The target is a BolA family transcriptional regulator from Gammaproteobacteria.

Target sequence: MLDKNIKKILEDNINEAVVEVTGDGSKYTVKIISDVFTGKSKLARHKIIYSYLNKYIQSGEIHALTIISMTKNEISDYS

Starting antibody Fv, numbered sequentially along each chain: VH: QVQLKQSGPGLVQPSQSLSITCTVSGFSLTDYPVHWVRQSPGKGLEWLGVISRSGRSLYNTPFTSRLSINKDNSKSQVFFKMNSLQSNDTAIYYCARAGFIGTLNLQYWGQGTLVTVSA VL: DILLTQSPVILSVSPGERVSFSCRASQSISSSLHWYQQRTNGSPRLLIKYASTLVDGIPSRFSGSGSGTDFTLSINSVESEDIADYYCQQEQQFPLTFGAGTKLELK

Backbone model:
């Protein structure tokens, strides 16, 4: 499944990332938590994630990509 | 693979304390809170509390005076202690973890610990 | 605390029938509602998260719908392995709360 490949690529390339990928085979949502995003705008974070997935975006295997990127400090300590 | 394994069943005398250890694997306790839920004939599924990623505890209001949840990140262990048990505390006690960081949908559950408080 | 009311208490159906489970919240919880299955002697098993998202590994005959206060879990063709208790749980606020459950049994 492409969702498992996306997860692996992001976890392998983004330090201490925790990633969940959901999708229907063409449209994907990526949730990713990493402290490498600290101090970065949403646009900067999206550019980082796109850079690792560029092959799949250019090939059309990913038709649409929704990105939810956060640091641990942006998430409640209780969740 | 994510696993939560609980210490075994207990027979507890009234007014005594209950201690359960939840040993986790496949994830770090610094990334995920661990929740405690019990299930009894009288009240069904009841959320008891949670220990946070940084080690803070939040308890359901009825249990704040007698419940203590602690952890040791290096041992991958969460410690549940409840004092002053009575017969209506007879239940199966579970530790559980959410499916993903930042969520509270409990995807991974321990096997449960049956606790019987004698009359 | 947010009260979750499940109805009916017991559902009795024949294999292959469609069934629906109801969960009503005492206040709006948006889509912060999850569904669990619990078989005899088993731990709860997460089926549906956020009202309608099927959890990986759960059979596609399970589905969920609703938002706000009224939520439905459906099985479009009941199988014998679906005999279990079903619970809803809200994630809108602490304390987390569960419904009292609906028992599914076969005729």
């Amino acid at each position: 499944m492409l969702d498992k490949n996306i997860k692996k690529i992001l976890e392998d390339n983004i330090n201490e990332a925790v990633v969940e990928v959901t999708g229907d085979g063409s449209k994907y949502t990526v949730k990713i938590i990493s402290d490498v995003f600290t101090g970065k705008s949403k646009l900067a974070r999206h550019k980082i994630i796109y850079s690792y997935l560029n092959k799949y975006i250019q090939s059309g295997e990913i038709h649409a990509l929704t990105i939810i990127s956060m640091t641990k400090n942006e998430i409640s300590d209780y969740s | 693979q994510v696993q939560l394994k609980q210490s075994g069943p207990g027979l507890v005398q009234p007014s005594q304390s209950l201690s359960i250890t939840c040993t986790v694997s496949g994830f770090s306790l610094t990334d995920y809170p661990v929740h405690w839920v019990r299930q009894s004939p009288g009240k069904g599924l009841e959320w008891l509390g949670v220990i946070s990623r940084s080690g803070r505890s939040l308890y359901n209001t009825p249990f704040t005076s007698r419940l203590s949840i602690n952890k040791d990140n290096s041992k991958s262990q969460v410690f549940f202690k409840m004092n002053s048990l009575q017969s209506n505390d007879t239940a199966i006690y579970y530790c559980a973890r959410a499916g993903f960081i930042g969520t509270l949908n409990l995807q991974y559950w321990g096997q449960g610990t049956l606790v019987t408080v004698s009359a | 605390d947010i009260l979750l009311t499940q109805s009916p208490v017991i559902l009795s159906v024949s294999p292959g029938e469609r069934v629906s489970f109801s969960c009503r919240a005492s206040q709006s919880i948006s889509s912060s509602l999850h569904w669990y299955q619990q078989r005899t002697n088993g731990s709860p098993r997460l089926l549906i998260k956020y009202a309608s998202t099927l959890v990986d590994g759960i059979p596609s005959r399970f589905s969920g719908s609703g938002s706000g206060t009224d939520f439905t879990l459906s099985i479009n063709s009941v199988e014998s392995e679906d005999i279990a208790d079903y619970y809803c749980q809200q994630e809108q606020q602490f304390p987390l709360t569960f419904g009292a459950g609906t028992k599914l049994e076969l005729k």

All structures and effects on binding described here are computed, not measured.

The first mutant makes three swaps in CDR-H3: VH Gly102 to Gln, Thr103 to Ser and Leu104 to Asn. All three original residues meet target Ser79, by a backbone hydrogen bond, a light touch and packing, respectively. Predicted affinity is higher, and this becomes the parent sequence, on which further swaps are made. VH Gln102 packs against target Met70 and Ile75 and hydrogen-bonds to Lys31 and the Ser76 backbone. VH Ser103 and VL Tyr50 also bond to target Lys31, and VH Asn104 to Ser79. This polar network may outweigh a lost salt bridge between VH Asp31 and target Lys72.

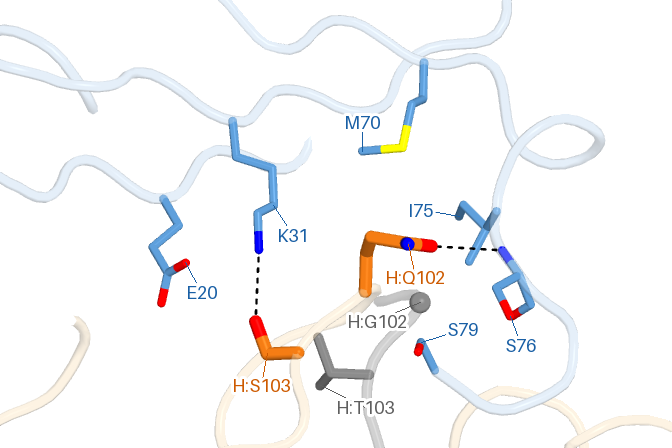
VH Gly102 to Gln and Thr103 to Ser near target Lys31, Met70, Ile75 and Ser76, with old side chains gray, new ones orange and the target blue. Here and below, any dashes link polar atoms that lie close in one sampled model; only those that persist from model to model count as bonds in the text.

The next mutant changes VH Pro33 to Asp, Arg53 to Tyr, Ser54 to Lys and Arg56 to Glu. Together the old residues hold the target's tail, Ile75 to Ser79. The set is expected to hurt badly, and no reliable complex emerges. Two new carboxylates near target Asp77 may be unwelcome.

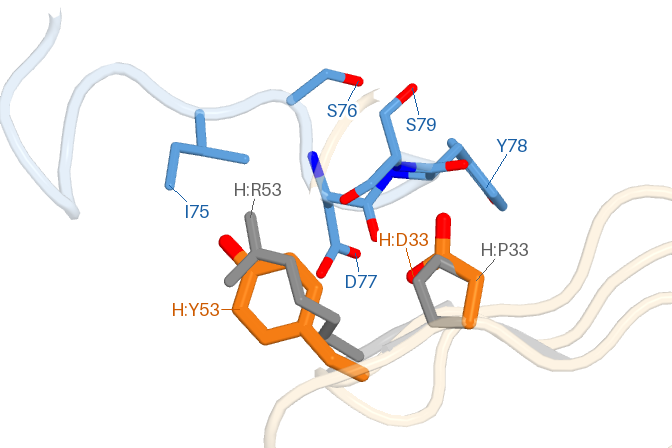
VH Arg53 to Tyr and Pro33 to Asp, overlaid on the parent's pose by target Ile75 to Ser79.

VH Arg56, which rests against target Tyr78, is swapped alone to Ser. Predicted affinity is essentially unchanged, so the parent sequence stays. The serine only grazes target Asp77 and Tyr78, while the VH Ser57 backbone gains a bond to Tyr78. The long arginine appears dispensable.

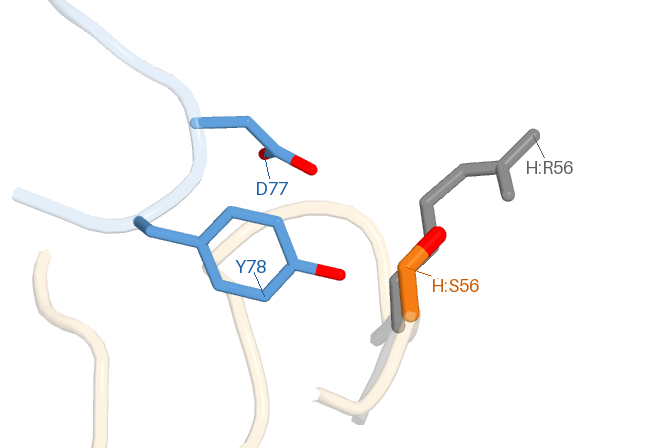
VH Arg56 to Ser beside target Asp77 and Tyr78.

Next come VH Leu58 to Tyr, VH Asn104 to Ser and VL Ser52 to Thr. The old residues contact target Tyr78, Ser79, and Gly23 and Asp24, respectively. Predicted affinity is lower. VH Tyr58 and VL Thr52 preserve their contacts, but VH Ser104 loses its partner. VH Gln102 and Ser103 also release target Lys31, which may cost more than new contacts with target Glu20 and Lys4 repay.

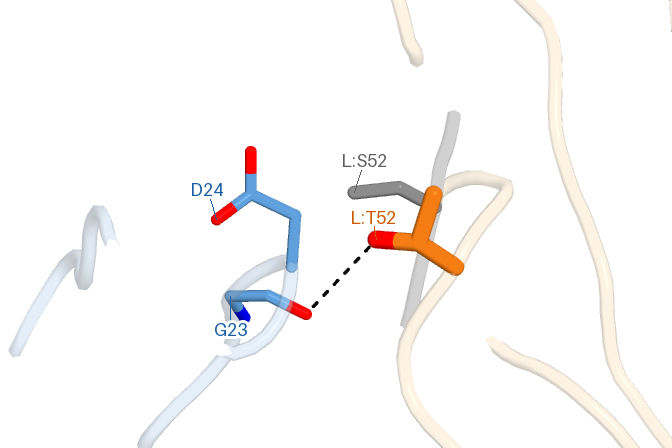
VL Ser52 to Thr beside target Gly23 and Asp24.

Another mutant combines VH Arg56 to Tyr, Ser57 to Asn and Phe100 to Tyr. The first two lie by target Tyr78, while the phenylalanine covers Val18, Val19, Glu20, Lys31 and Ile33 on the target's strands. Predicted affinity falls steeply, leaving no dependable pose. Burying a hydroxyl at VH position 100 could be costly, though the other swaps may share the blame.

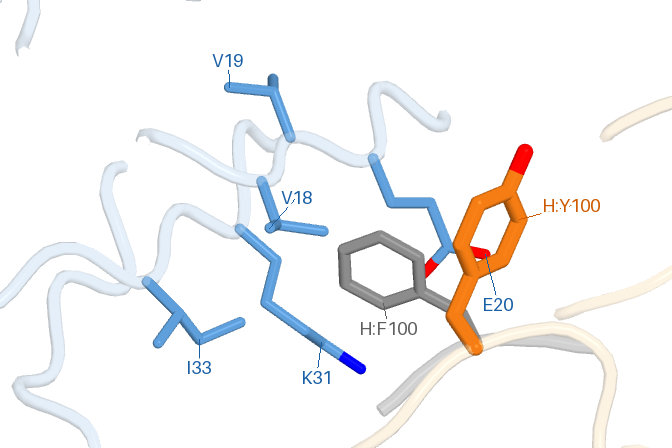
VH Phe100 to Tyr, overlaid on the parent's pose by target Val18 to Glu20, Lys31 and Ile33.

VH Ser52, which bonds to target Asp77, now goes to Gly, along with VH Phe100 to Leu on the strands and VH Asn104 to Leu at target Ser79. These swaps are expected to hurt greatly. VH Leu104 packs on Ser79, but the glycine has no hydroxyl for Asp77, and VH Leu100 reaches only target Glu20. Two anchors seem to weaken at once.

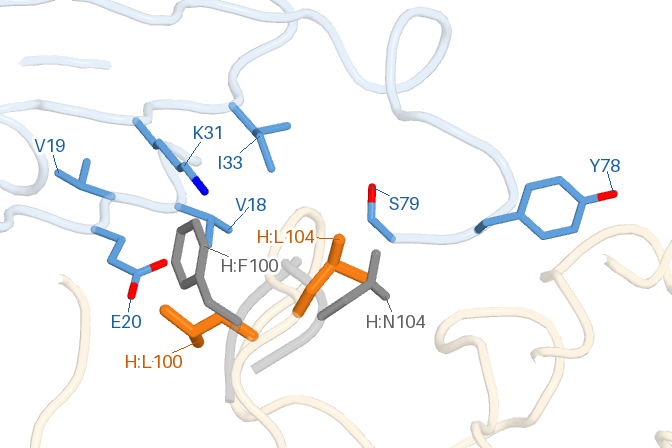
VH Phe100 to Leu and Asn104 to Leu, with target Val18 to Glu20, Lys31, Ile33 and Ser79.

The following mutant takes VH Arg53 to Ser, Ser57 to Tyr and Ser103 to Gly, plus VL Thr53 to Ala. In order, the old residues grip target Ile75 to Asp77, brush Tyr78, bond to Lys31, and contact Thr22 and Gly23. Predicted affinity drops. VH Ser53 hardly reaches the tail, VH Gly103 cannot bond to Lys31 as serine did, and VL Ala53 loses the bond to Gly23. New backbone bonds to target Tyr78 and Ser79 apparently do not compensate.

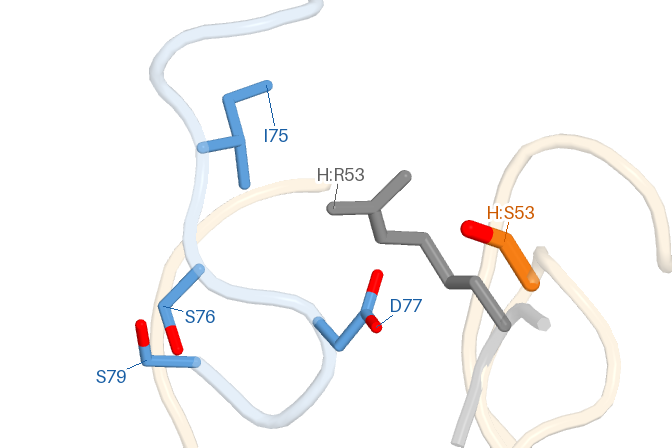
VH Arg53 to Ser beside target Ile75, Ser76 and Asp77.

VH Ser52 to Gly returns, with VL Lys49 to Arg and VL Phe94 to Tyr. The serine bonds to target Asp77, the framework lysine pairs with Glu20, and the phenylalanine packs on Tyr78. Predicted affinity is much lower. VL Arg49 keeps the salt bridge and VL Tyr94 bonds to the Tyr78 backbone, but VH Phe100 slips off target Lys31 and Ile33. The glycine again loses the Asp77 bond, making it a likely contributor.

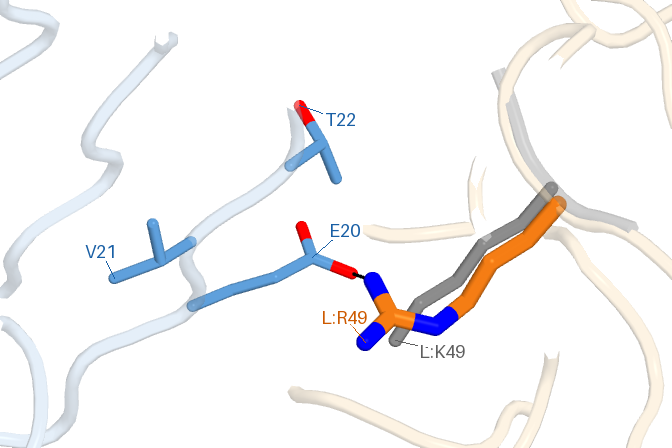
VL Lys49 to Arg near target Glu20, Val21 and Thr22.

VL Phe94 to Tyr, at target Tyr78, is then combined with VH Asp31 to Ser, VH Ile101 to Trp and VL Gln92 to Gly. The isoleucine packs on target Ile33 and Ile75, while the aspartate and glutamine have no steady partners. The combination is expected to help and becomes the parent sequence. VH Trp101 keeps both contacts and adds target Val18, whereas VL Tyr94 only skims Tyr78 and the other two remain unengaged. Fuller coverage of a hydrophobic patch is a plausible reason, though the tryptophan is not tested alone.

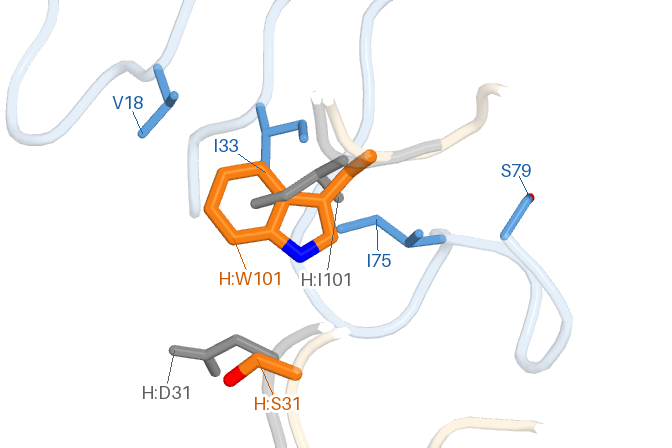
VH Ile101 to Trp and Asp31 to Ser, with target Val18, Ile33, Ile75 and Ser79.

The next swaps are VH Pro33 to Ala, VL Tyr50 to His and VL Tyr94 to Asn. The proline packs on target Tyr78 and Ser79, VL Tyr50 touches Thr22 and bonds to Lys31, and VL Tyr94 skims Tyr78. Predicted affinity plunges, and the placement of the antibody is uncertain. Smaller side chains may leave both tail and strands poorly supported.

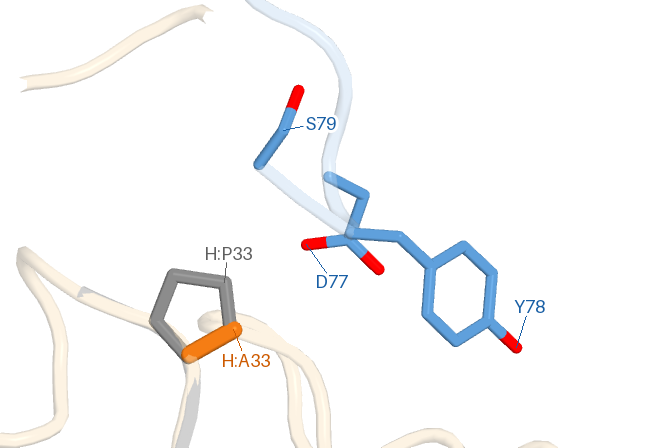
VH Pro33 to Ala, overlaid on the parent's pose by target Asp77, Tyr78 and Ser79.

VH Ser54 to Trp replaces a residue that bonds to target Asp77 through both backbone and side chain. This single swap is expected to hurt severely. The tryptophan still bonds to and packs on Asp77, but its own backbone bond disappears, as do the bonds from VH Ser52 and Arg53 to that residue. The bulky ring probably distorts a loop that cradles the aspartate.

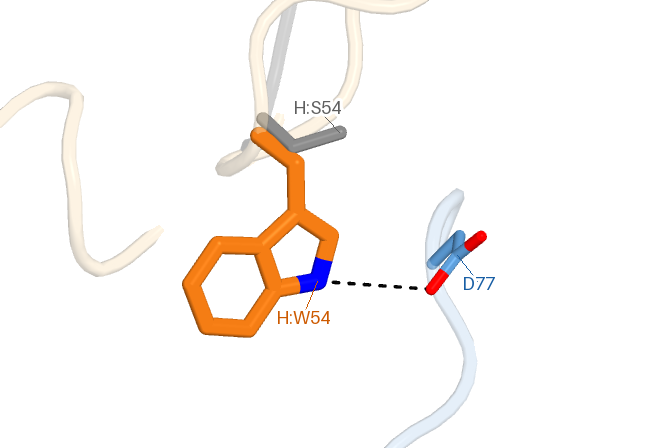
VH Ser54 to Trp beside target Asp77.

VH Tyr32 to His alters a CDR-H1 residue with no stable target contact. Predicted affinity rises, and the mutant becomes the parent sequence. The histidine makes no stable contact either, so the contacts do not explain the gain.

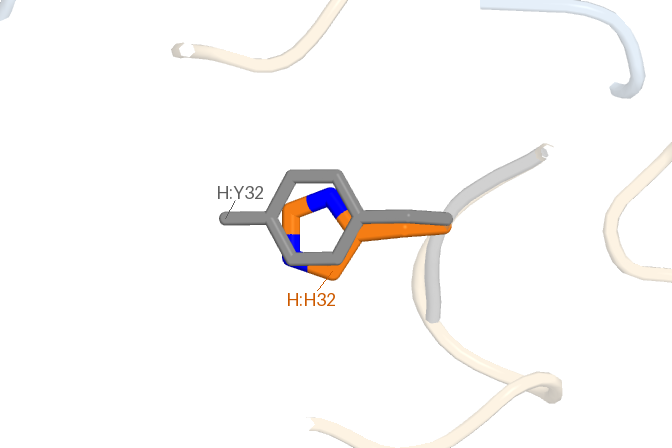
VH Tyr32 to His, with no target residue close enough to draw.

A further mutant carries VH Leu58 to Val, Phe100 to Leu and Trp101 to Ala, with VL Tyr50 to Trp. The leucine packs on target Tyr78, and the three aromatics cover the strands. Predicted affinity is far lower, with no trustworthy pose. Removing both CDR-H3 rings probably strips away much of the hydrophobic contact.

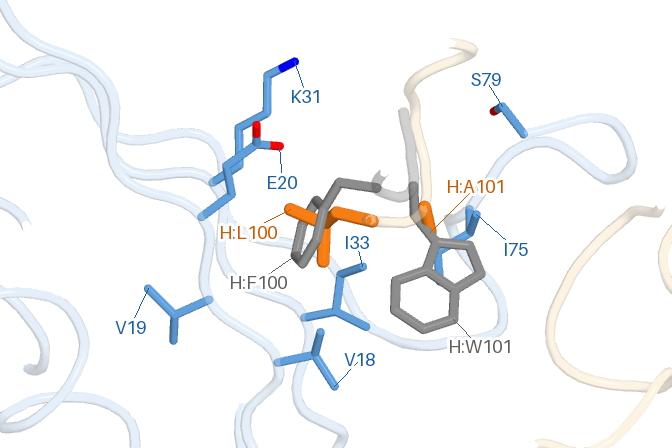
VH Phe100 to Leu and Trp101 to Ala, with target Val18 to Glu20, Lys31, Ile33 and Ile75.

VH Pro33 to Tyr and Ser57 to Asn, both at target Tyr78, are joined by VL Tyr50 to Phe, at Thr22 and Lys31. The expected harm is large, and no clear binding mode remains. Tyrosine may crowd the tail, and phenylalanine lacks the hydroxyl for bonding to Lys31.

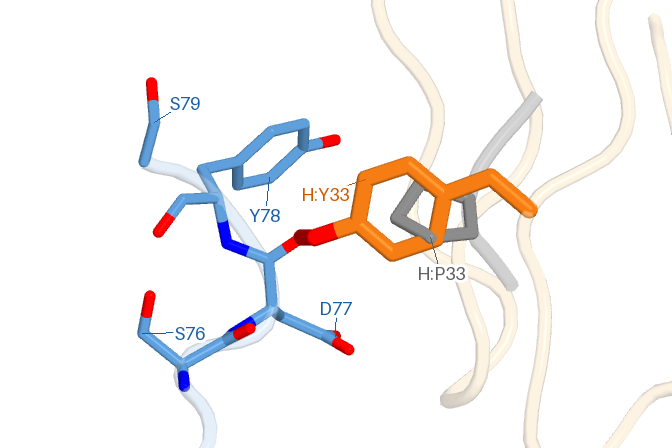
VH Pro33 to Tyr beside target Ser76 to Ser79.

VL Tyr50 to Gly, on its own, removes the side chain that meets target Thr22 and Lys31. Predicted affinity declines. The glycine makes no lasting contact, and VH Ser103 also loses its bond to Lys31, suggesting that the tyrosine helps position that lysine.

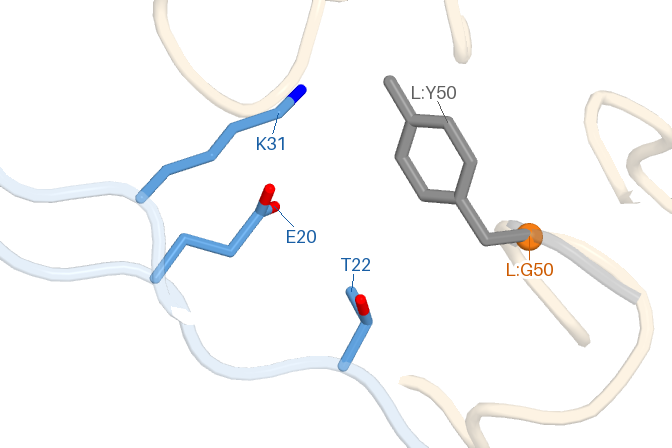
VL Tyr50 to Gly near target Glu20, Thr22 and Lys31.

Next, VH Pro33 goes to Ser, Ser52 to Met, Arg53 to Met and Ser103 to Tyr. The first three hold the target's tail, and the fourth bonds to target Lys31. This is expected to hurt heavily, and the complex cannot be placed with confidence. Methionine cannot reproduce the side-chain hydrogen bonds of serine or arginine, which may be part of the cause.

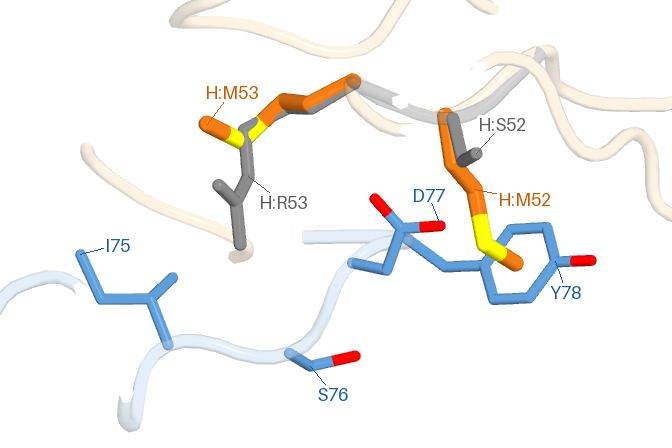
VH Arg53 to Met and Ser52 to Met, overlaid on the parent's pose by target Ile75 to Tyr78.

VH Ser54 to Leu, at target Asp77, is tried with VH Ser57 to Thr and Asn104 to Thr, where the old residues by now only brush the tail. Predicted affinity is sharply lower. The leucine keeps the backbone bond to Asp77 but loses the side-chain one, and the threonines add nothing. VH Leu58 also leaves target Tyr78, and VH Ser103 releases Lys31. As with tryptophan, a larger residue seems a poor fit at VH position 54.

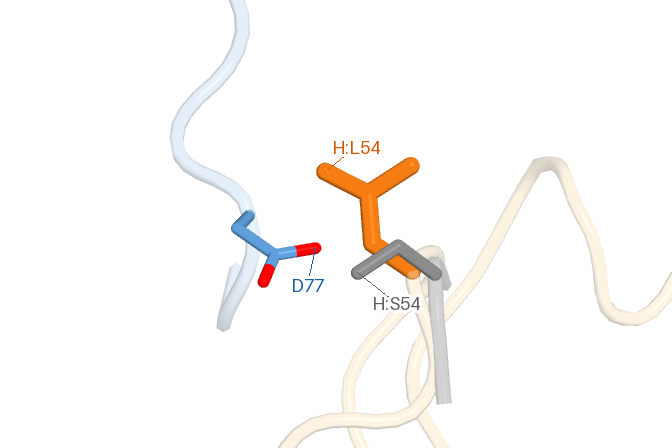
VH Ser54 to Leu beside target Asp77.

The best design carries VH Asp31 to Ser, Tyr32 to His, Ile101 to Trp, Gly102 to Gln, Thr103 to Ser and Leu104 to Asn, with VL Gln92 to Gly and Phe94 to Tyr. Its predicted affinity is far higher than at the start, and its interface is modelled with confidence.

Final sequence: VH: QVQLKQSGPGLVQPSQSLSITCTVSGFSLTSHPVHWVRQSPGKGLEWLGVISRSGRSLYNTPFTSRLSINKDNSKSQVFFKMNSLQSNDTAIYYCARAGFWQSNNLQYWGQGTLVTVSA VL: DILLTQSPVILSVSPGERVSFSCRASQSISSSLHWYQQRTNGSPRLLIKYASTLVDGIPSRFSGSGSGTDFTLSINSVESEDIADYYCQQEGQYPLTFGAGTKLELK

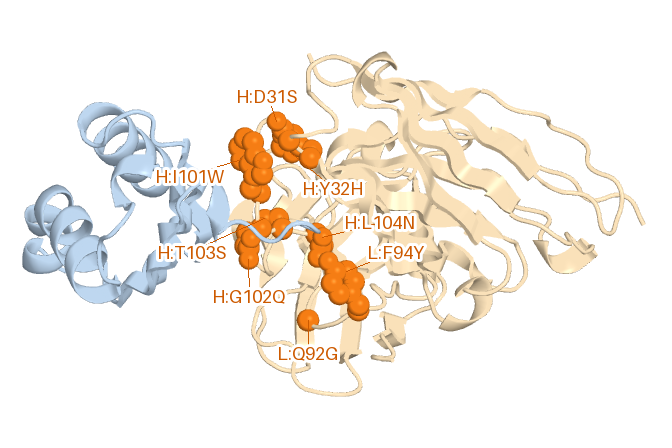
The final complex, with the target pale blue, the antibody pale orange and changed side chains as orange spheres.

The predictions favor a binder that holds both the target's tail and its strands. At the tail, they favor small hydroxyl side chains at VH 52 and 54 around target Asp77, VH Arg53 bonding to the neighboring backbone, and VH Pro33, Val50 and Leu58 against target Tyr78. VH position 56 tolerates serine.

On the strands, they favor large aromatics at VH 100 and 101 over target Val18 and Ile33, with VH Gln102 reaching Met70. Target Lys31 is best met by hydrogen-bonding partners such as VH Ser103 and VL Tyr50, Glu20 by a positive charge at VL 49, and the Gly23 backbone by hydroxyls at VL 52 and 53.

The clearest things to avoid are bulk at VH 54 and loss of the VL Tyr50 side chain. Replacing VH Pro33, Ser52, Arg53 or Phe100 also accompanies lower predicted affinity every time, although those swaps are only seen in combination with others.